A helical minibinder against a DUF4183 domain-containing protein from Priestia

The starting design was a minibinder of 94 residues, modelled with its first and third helices lying against the strands and adjoining loops of its target, a DUF4183 domain-containing protein from Priestia. All structures and effects described here came from computation, and none was measured in an experiment.

Target sequence: MATTSLLYVTSSDGEKLEYTDSDASPNSETNEILSPSEVSYINLFINGMIQPQSNYTVEKGKLVLNEPLEETTPIVLQFIIIN

Starting design: DDEDILFELLQHYAKAYRVANGNEDAPKTAEEFLEYFASSDNPEGREQFVIFLENIGGTEDVDDEYEEYRDYVEENGDDEDSTLEFFRLIFRLQ

This is the structural model for those sequences.
């Protein structure tokens, strides 16, 4: 395949802005948050809605949101690698 | 080859969308996904798809076709048929 997709899945506790590798749910395909420099691009889904990149920051091992989410809000971070 | 890559990226988006929404009724194929986003009853979906296209960034053909589509919508309003035609063009779907 020419492309790879890896999903990191988690949910909000109602307060925190920072998510790390240890926050990955068991149904994640990866428990590692990859750096933008390690992948081709990244998508973030909050409550099922894809987010513009200005709404969040990703670095190795950490996702940072600009605002807190309601408790239990689903969060999916997708890493895309184009070979 | 760029067309094959864009089709794979759309399939990856469809998968992530299903996981993120947790909805068994969510579109399962790339073609269903395009029809879902093209629907006139789904203006939020169109905005989300634009974000997906922006994140792909860097393909010259996609950027040009996106700008033409945006200009068309600004002048004429969007409608399901023109939106679907645009999506089929950039993803080379039959």
């Amino acid at each position: 395949m020419a492309t790879t997709s890896l999903l990191y899945v988690t949910s909000s506790d109602g307060e925190k802005l920072e998510y790390t590798d240890s926050d990955a749910s068991p149904n994640s395909e990866t428990n590692e948050i990859l750096s933008p420099s390690e992948v081709s691009y990244i998508n973030l889904f909050i409550n099922g809605m894809i987010q513009p990149q200005s709404n969040y920051t990703v670095e190795k091992g950490k996702l940072v949101l600009n605002e807190p989410l309601e408790e239990t809000t689903p969060i999916v971070l997708q890493f895309i690698i184009i070979n | 080859d760029d067309e094959d890559i864009l089709f794979e990226l759309l399939q990856h988006y469809a998968k992530a969308y299903r996981v993120a929404n947790g909805n068994e009724d969510a579109p399962k194929t790339a073609e269903e996904f395009l029809e879902y986003f093209a629907s006139s009853d789904n203006p939020e979906g169109r905005e989300q798809f634009v974000i997906f296209l922006e994140n792909i960034g860097g393909t010259e053909d996609v950027d040009d076709e996106y700008e033409e589509y945006r200009d068309y919508v600004e002048e004429n309003g969007d409608d399901e048929d023109s939106t679907l035609e645009f999506f089929r063009l950039i993803f080379r779907l039959q």

Helix 1 ran from the target's N-terminal strand, around Thr3, toward target Phe45 and Gly48. Helix 3 covered the target stretch from Met49 to Gln53 and reached target Tyr41 and Asn43. Each mutant was made from the parent, meaning the best design so far, and compared with it. Substitutions always refer to the binder.

The first mutant was p.His12Gln/p.Ile51Val/p.Phe91Tyr. His12 in helix 1 had hydrogen-bonded to target Thr3 and, through its backbone, Gln78, while touching Ser5 and Ile80. Ile51 in helix 3 had rested on target Ile50 and Pro52, and Phe91 in helix 5 had no lasting contact. Predicted affinity was essentially unchanged, so the starting design remained the parent. Gln12 added a hydrogen bond to target Ser5 and a contact with Thr4, but these brought no net benefit in this combination.

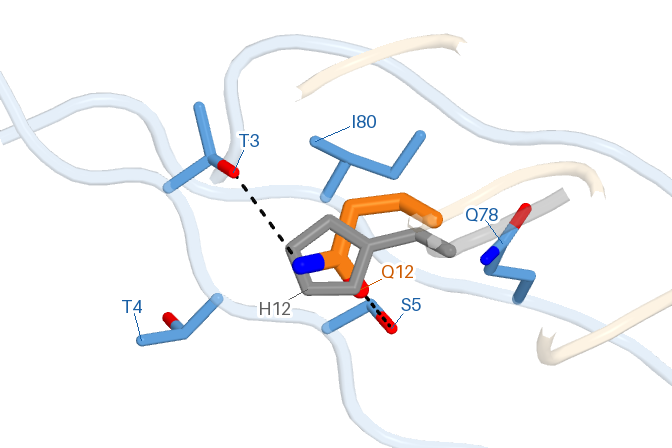
The p.His12Gln site, with the old side chain in gray, the new one in orange, and target Thr3, Thr4, Ser5, Gln78 and Ile80 in blue. Only one of the repeated predictions is pictured each time, with dashes for its possible hydrogen bonds; only those that persist from model to model count as bonds in the text.

Next, p.Ile51Val alone shortened the side chain lying against target Ile50 and Pro52. The predicted effect was neutral. Valine reached both residues, suggesting that a smaller branched hydrocarbon was enough to cover this patch.

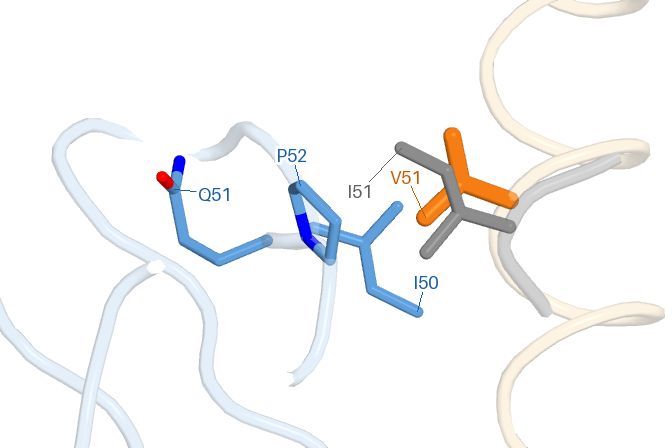
The p.Ile51Val site with target Ile50, Gln51 and Pro52.

In helix 1, p.Ile5Leu replaced a residue that only grazed target Ala2, Thr3 and Ile82. Predicted affinity held level. Leucine settled against target Ile82, but exchanging similar hydrophobic side chains at this margin apparently mattered little.

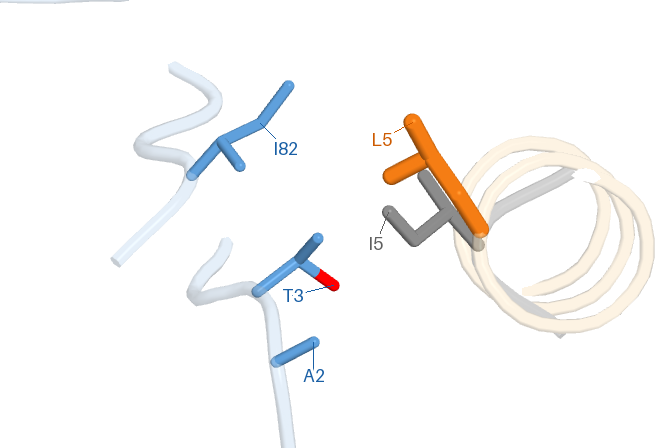
The p.Ile5Leu site with target Ala2, Thr3 and Ile82.

The mutant p.Leu9Phe/p.Tyr13Phe/p.Ala20Lys altered the contact face of helix 1. Leu9 had touched target Thr3, Tyr41 and Ile82, Tyr13 had met target Phe45 and Ile50, and Ala20 had sat against target Phe45 and Val76. Predicted affinity fell sharply. Phe9 retained only Tyr41, Phe13 kept the partners of tyrosine, and Lys20 lay instead against target Asn47, Gly48 and Pro74. A long, charged lysine may have fitted poorly in alanine's hydrophobic site, although the bulkier Phe9 could also have contributed.

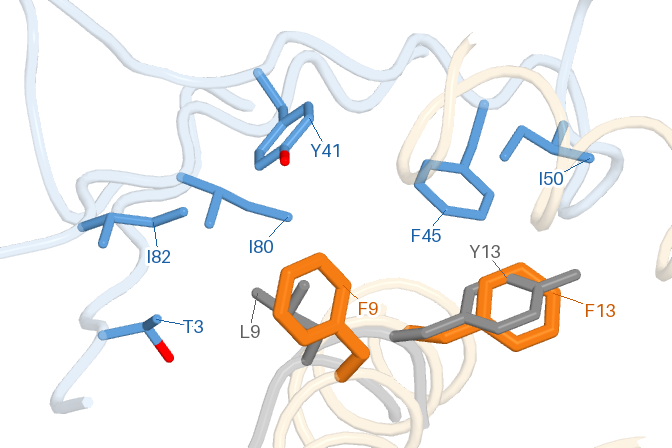
The p.Leu9Phe/p.Tyr13Phe sites with target Thr3, Tyr41, Phe45, Ile50, Ile80 and Ile82.

The substitution p.Leu9Glu put an acid where leucine had met target Thr3, Tyr41 and Ile82. There was no appreciable change in predicted affinity. Glutamate stayed against Tyr41 and hydrogen-bonded to it, perhaps compensating for the lost hydrophobic contact.

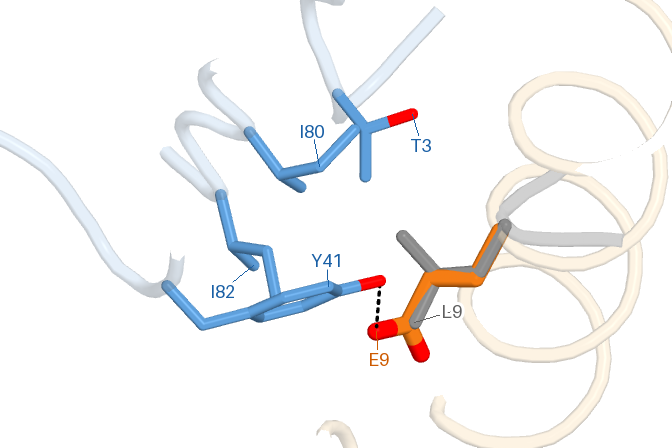
The p.Leu9Glu site with target Thr3, Tyr41, Ile80 and Ile82.

In p.Ile51Met/p.Asp64Glu/p.Asp81Lys, only Ile51 had regular target partners, Ile50 and Pro52; the aspartates lay in helices 4 and 5. The predicted effect was neutral. The longer, flexible methionine also reached target Gln51, but the wider coverage gave this mutant no evident advantage.

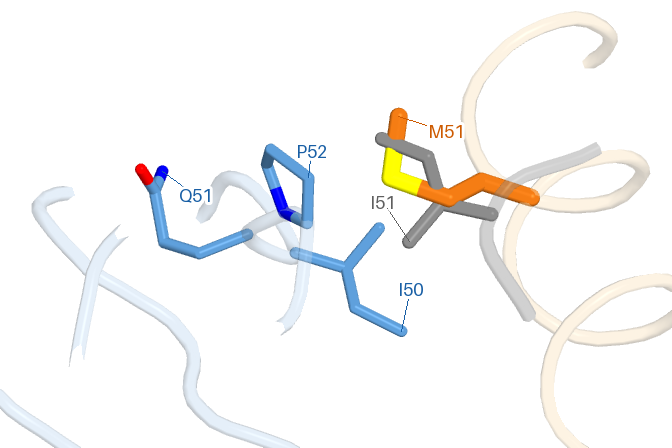
The p.Ile51Met site with target Ile50, Gln51 and Pro52.

The next mutant was p.Glu8His/p.Tyr13Phe/p.Phe91Tyr. Glu8 in helix 1 had lain along target Met1, Ala2 and Thr3, hydrogen-bonding to Ala2 and Thr3. Tyr13 had touched target Phe45 and Ile50, while Phe91 was outside the interface. Predicted affinity stayed about the same. His8 touched Thr3 without the hydrogen bonds, and Phe13 preserved the ring's contacts. Neither those bonds nor the tyrosine hydroxyl seemed essential.

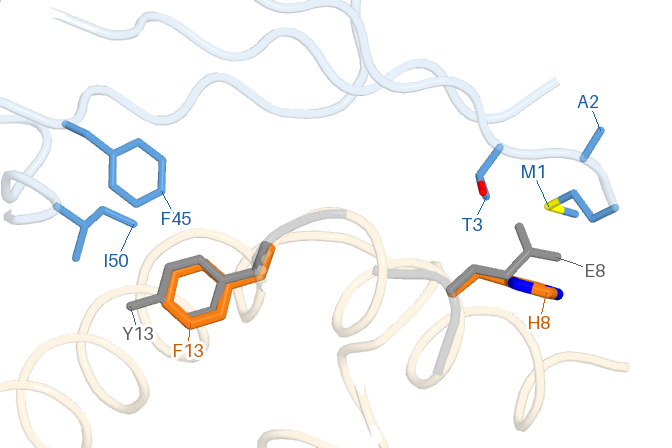
The p.Glu8His/p.Tyr13Phe sites with target Met1, Ala2, Thr3, Phe45 and Ile50.

With p.Ala16Glu, the change came at a helix 1 methyl group that sat against target Phe45 and Gln78. The predicted effect was strongly negative. Glutamate touched target Leu7 and Phe45, lost Gln78, and found no hydrogen-bond partner on the target. The likely cost was crowding, together with the removal of water from a charge placed among hydrophobic side chains.

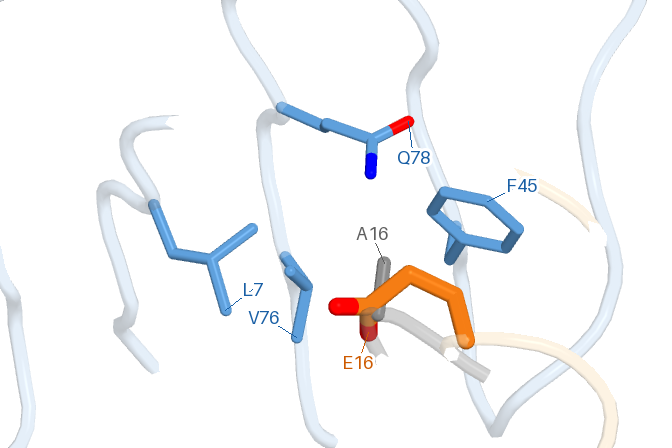
The p.Ala16Glu site with target Leu7, Phe45, Val76 and Gln78.

Both contact helices changed in p.Lys15Arg/p.Phe52Leu/p.Asn55Glu. Lys15 had formed a salt bridge with target Glu29, Phe52 had brushed target Tyr41 and Ile50, and Asn55 had hydrogen-bonded to target Asn43 while touching Gln53. Predicted affinity fell. Arg15 kept the salt bridge and added hydrogen bonds to target Ser5 and contact with Leu7. Leu52 made no stable contact, and Glu55 bonded to Gln53 in place of Asn43. The losses in helix 3 may have outweighed the gains, though the substitutions were not tested separately.

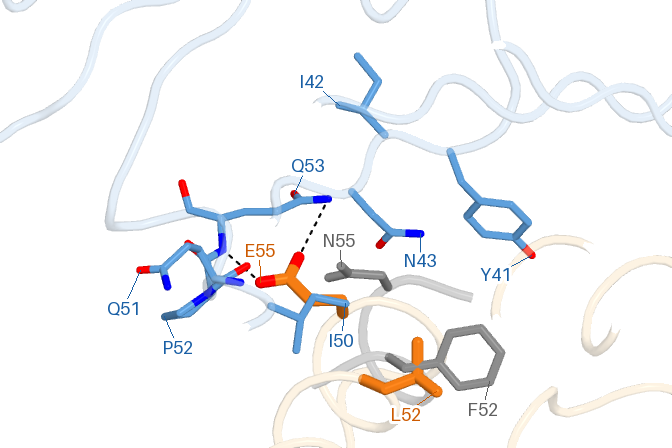
The p.Phe52Leu/p.Asn55Glu sites with target Tyr41, Asn43, Ile50 and Gln53 among the residues drawn.

The mutant p.Ile5Leu/p.Tyr13Phe/p.Asn21Thr involved Ile5, loosely near target Ala2, Thr3 and Ile82; Tyr13, against target Phe45 and Ile50; and Asn21, hydrogen-bonded to the backbone of target Gly48. Predicted affinity hardly moved. Leu5 touched target Met1 and Ile82, Phe13 kept the ring's partners, and Thr21 met Gly48 without the hydrogen bond, which therefore appeared dispensable here.

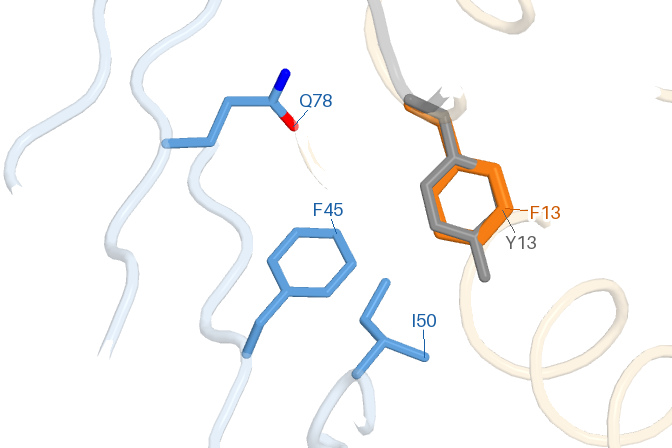
The p.Tyr13Phe site with target Phe45, Ile50 and Gln78.

The substitution p.Glu8Lys reversed the charge beside target Met1, Ala2 and Thr3. Its predicted effect was neutral. Lysine touched Thr3 and hydrogen-bonded to the backbone of Met1. Because backbone offers both donors and acceptors, this end of the strand could plausibly accommodate either charge.

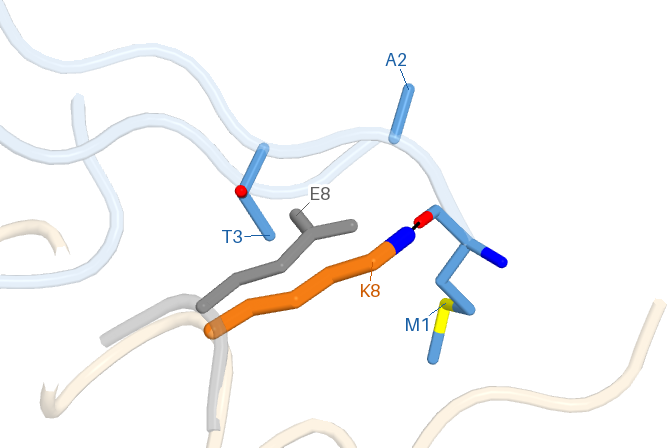
The p.Glu8Lys site with target Met1, Ala2 and Thr3.

In p.His12Gln/p.Tyr17Leu/p.Ala30Gly, the histidine that met target Thr3, Ser5, Gln78 and Ile80 was again replaced. Tyr17 in helix 1 had only skimmed target Phe45 and Gly48, and Ala30 in helix 2 had no regular target partner. Predicted affinity rose, and this mutant became the parent. Gln12 kept the bonds to Thr3 and Gln78, added one to Ser5, and touched target Thr4, while binder Lys15 gained contact with target Leu7 and the Ser5 backbone. Leu17 remained marginal and Gly30 stayed off the target. An amide, able to donate and accept hydrogen bonds, should suit this hydroxyl-rich strand. Yet Gln12 had made the same bonds in the first mutant without benefit, so the accompanying substitutions probably mattered in ways the contacts did not reveal.

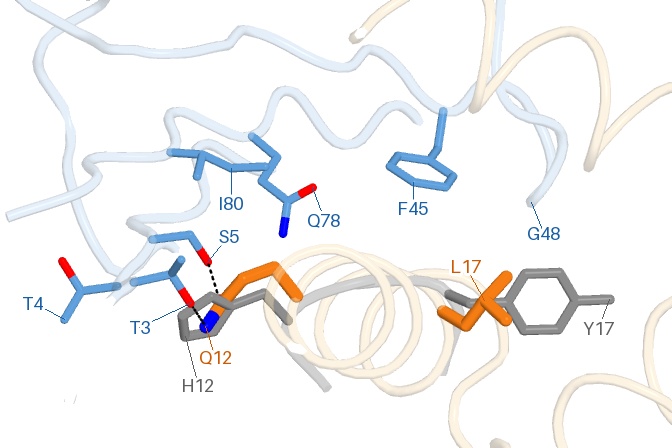
The p.His12Gln/p.Tyr17Leu sites with target Thr3, Thr4, Ser5, Phe45, Gly48, Gln78 and Ile80.

On this parent, p.Tyr13Gln exchanged the ring lying against target Phe45 and Ile50 for an amide. A steep fall in predicted affinity followed. Glutamine hydrogen-bonded to target Gln78 but lost both hydrophobic partners. Since phenylalanine had kept them, and had appeared in two neutral mutants, the ring was probably the important part of tyrosine.

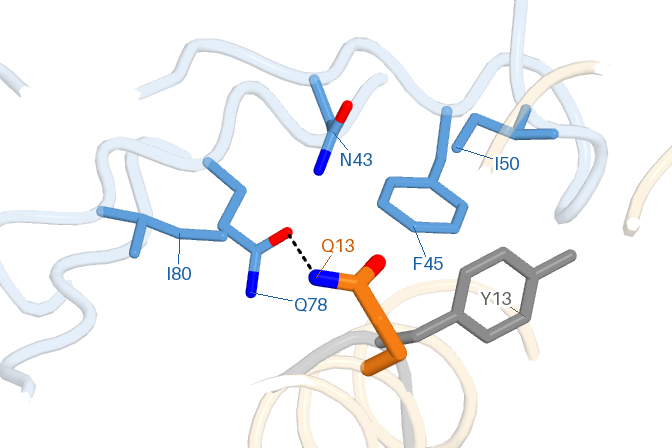
The p.Tyr13Gln site with target Asn43, Phe45, Ile50, Gln78 and Ile80.

The substitution p.Ile51Val was then made in the same parent, where isoleucine touched target Ile50, Gln51 and Pro52. The predicted effect was positive, and Val51 was carried forward in the new parent. Valine had the same partners, so the contacts did not explain the gain. The same substitution had been neutral in the starting design, suggesting that its value depended on the surrounding sequence.

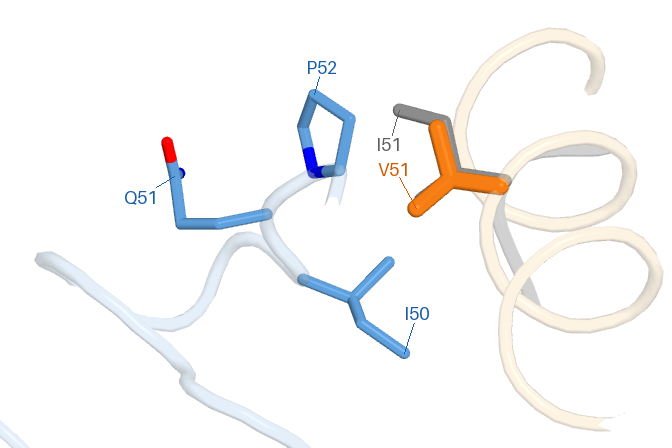
The p.Ile51Val site with target Ile50, Gln51 and Pro52.

In helix 3, p.Gln48Asn removed a methylene from the side chain resting on target Met49 and Ile50. Predicted affinity fell. Asparagine still touched both, but binder Asn55 lost its backbone hydrogen bond to target Gln53, and binder Asp61 left target Ile82. The shorter side chain may have changed how the helix was seated.

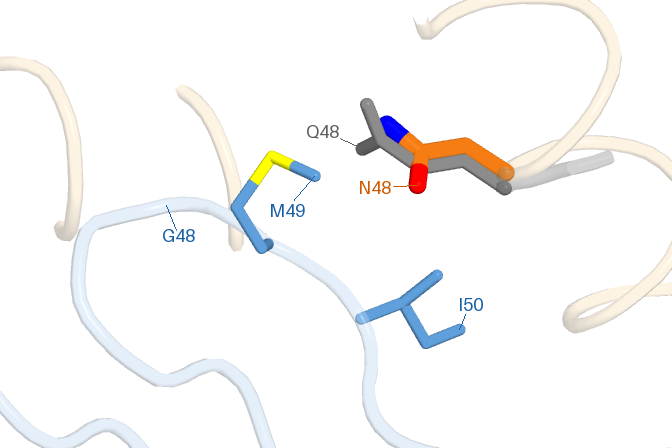
The p.Gln48Asn site with target Gly48, Met49 and Ile50.

The mutant p.Glu8Gln/p.Glu24Pro/p.Phe91Tyr changed Glu8, which in this parent touched target Thr3 and bonded to its backbone, along with loop residue Glu24 and Phe91, neither in sustained contact with the target. The predicted effect was large and negative. Gln8 kept glutamate's contacts and added a bond to the Thr3 side chain, while binder Gln12 lost its own bond there and binder Asp61 left target Ile82. These small shifts did not readily explain the fall. Proline might have strained the loop after helix 1, but it was never tested alone.

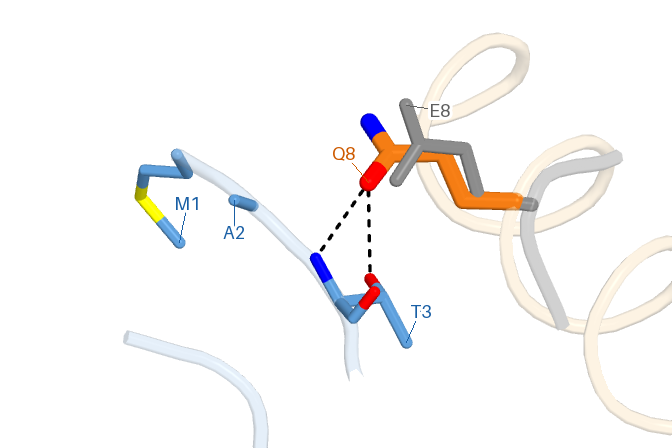
The p.Glu8Gln site with target Met1, Ala2 and Thr3.

In p.Glu8Gln/p.Asn21Ser/p.Phe33Tyr, Glu8 had again been bonded to target Thr3, Asn21 lay only lightly against target Gly48, and Phe33 in helix 2 was outside the interface. Predicted affinity fell far below the parent's. Gln8 retained the backbone bond, and neither Ser21 nor Tyr33 held a target contact. Binder Val51 lost target Gln51, and binder Asp61 lost target Ile82. The cause remained unclear from the contacts, and a disturbance of the binder's own fold was one possibility.

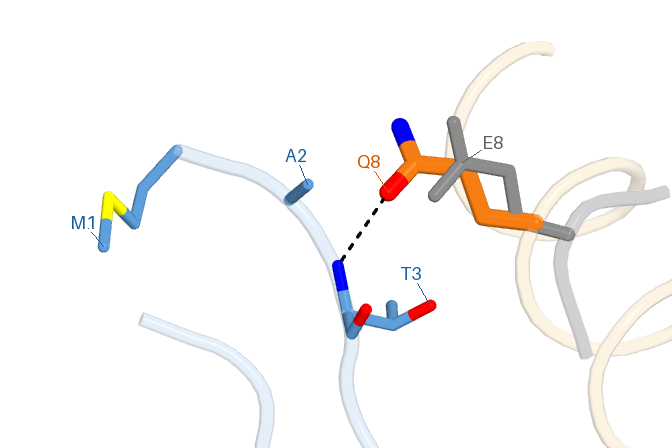
The p.Glu8Gln site with target Met1, Ala2 and Thr3.

The best design overall carried p.His12Gln/p.Tyr17Leu/p.Ala30Gly/p.Ile51Val. Its predicted affinity was far above that of the starting design, and its interface was modelled with confidence.

Final design: DDEDILFELLQQYAKALRVANGNEDAPKTGEEFLEYFASSDNPEGREQFVVFLENIGGTEDVDDEYEEYRDYVEENGDDEDSTLEFFRLIFRLQ

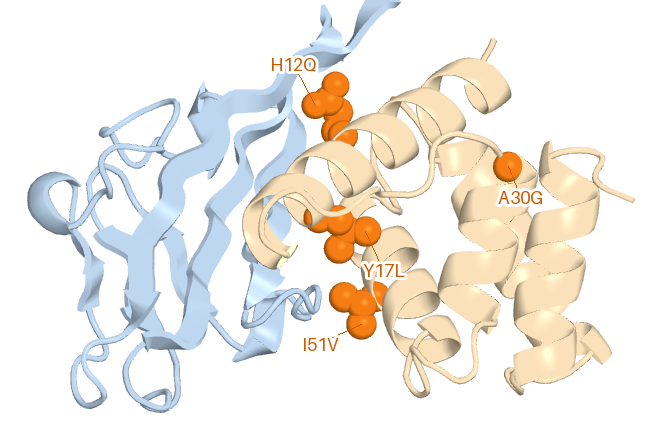
The whole final complex, with the target in pale blue, the binder in pale orange, and side chains that differ from the start as orange spheres.

Against this target, the predictions favored a hydrophobic centre on helix 1: an aromatic ring at binder position 13 over target Phe45 and Ile50, a small alanine at 16 and, less certainly, another at 20. Beside it, they favored Gln12 bonding to target Thr3 and Ser5, in combination with Leu17 and Gly30, while binder Lys15 paired with target Glu29. On helix 3, the preferred design had glutamine at 48 against target Met49 and Ile50, and valine at 51 over target Ile50 to Pro52. It also retained Phe52 against target Ile50 and Asn55 bonded to target Asn43.

Binder positions 5, 8 and 9 were more permissive, accepting leucine at 5, either charge at 8, and leucine or glutamate at 9. The predictions argued against replacing the ring at 13 with an amide, placing an acid at 16, or shortening the side chain at 48. Phe9, Lys20, Ser21, Pro24, Tyr33, Gln8, Arg15, Leu52 and Glu55 appeared only in unfavorable combinations and called for caution, although none could be blamed individually.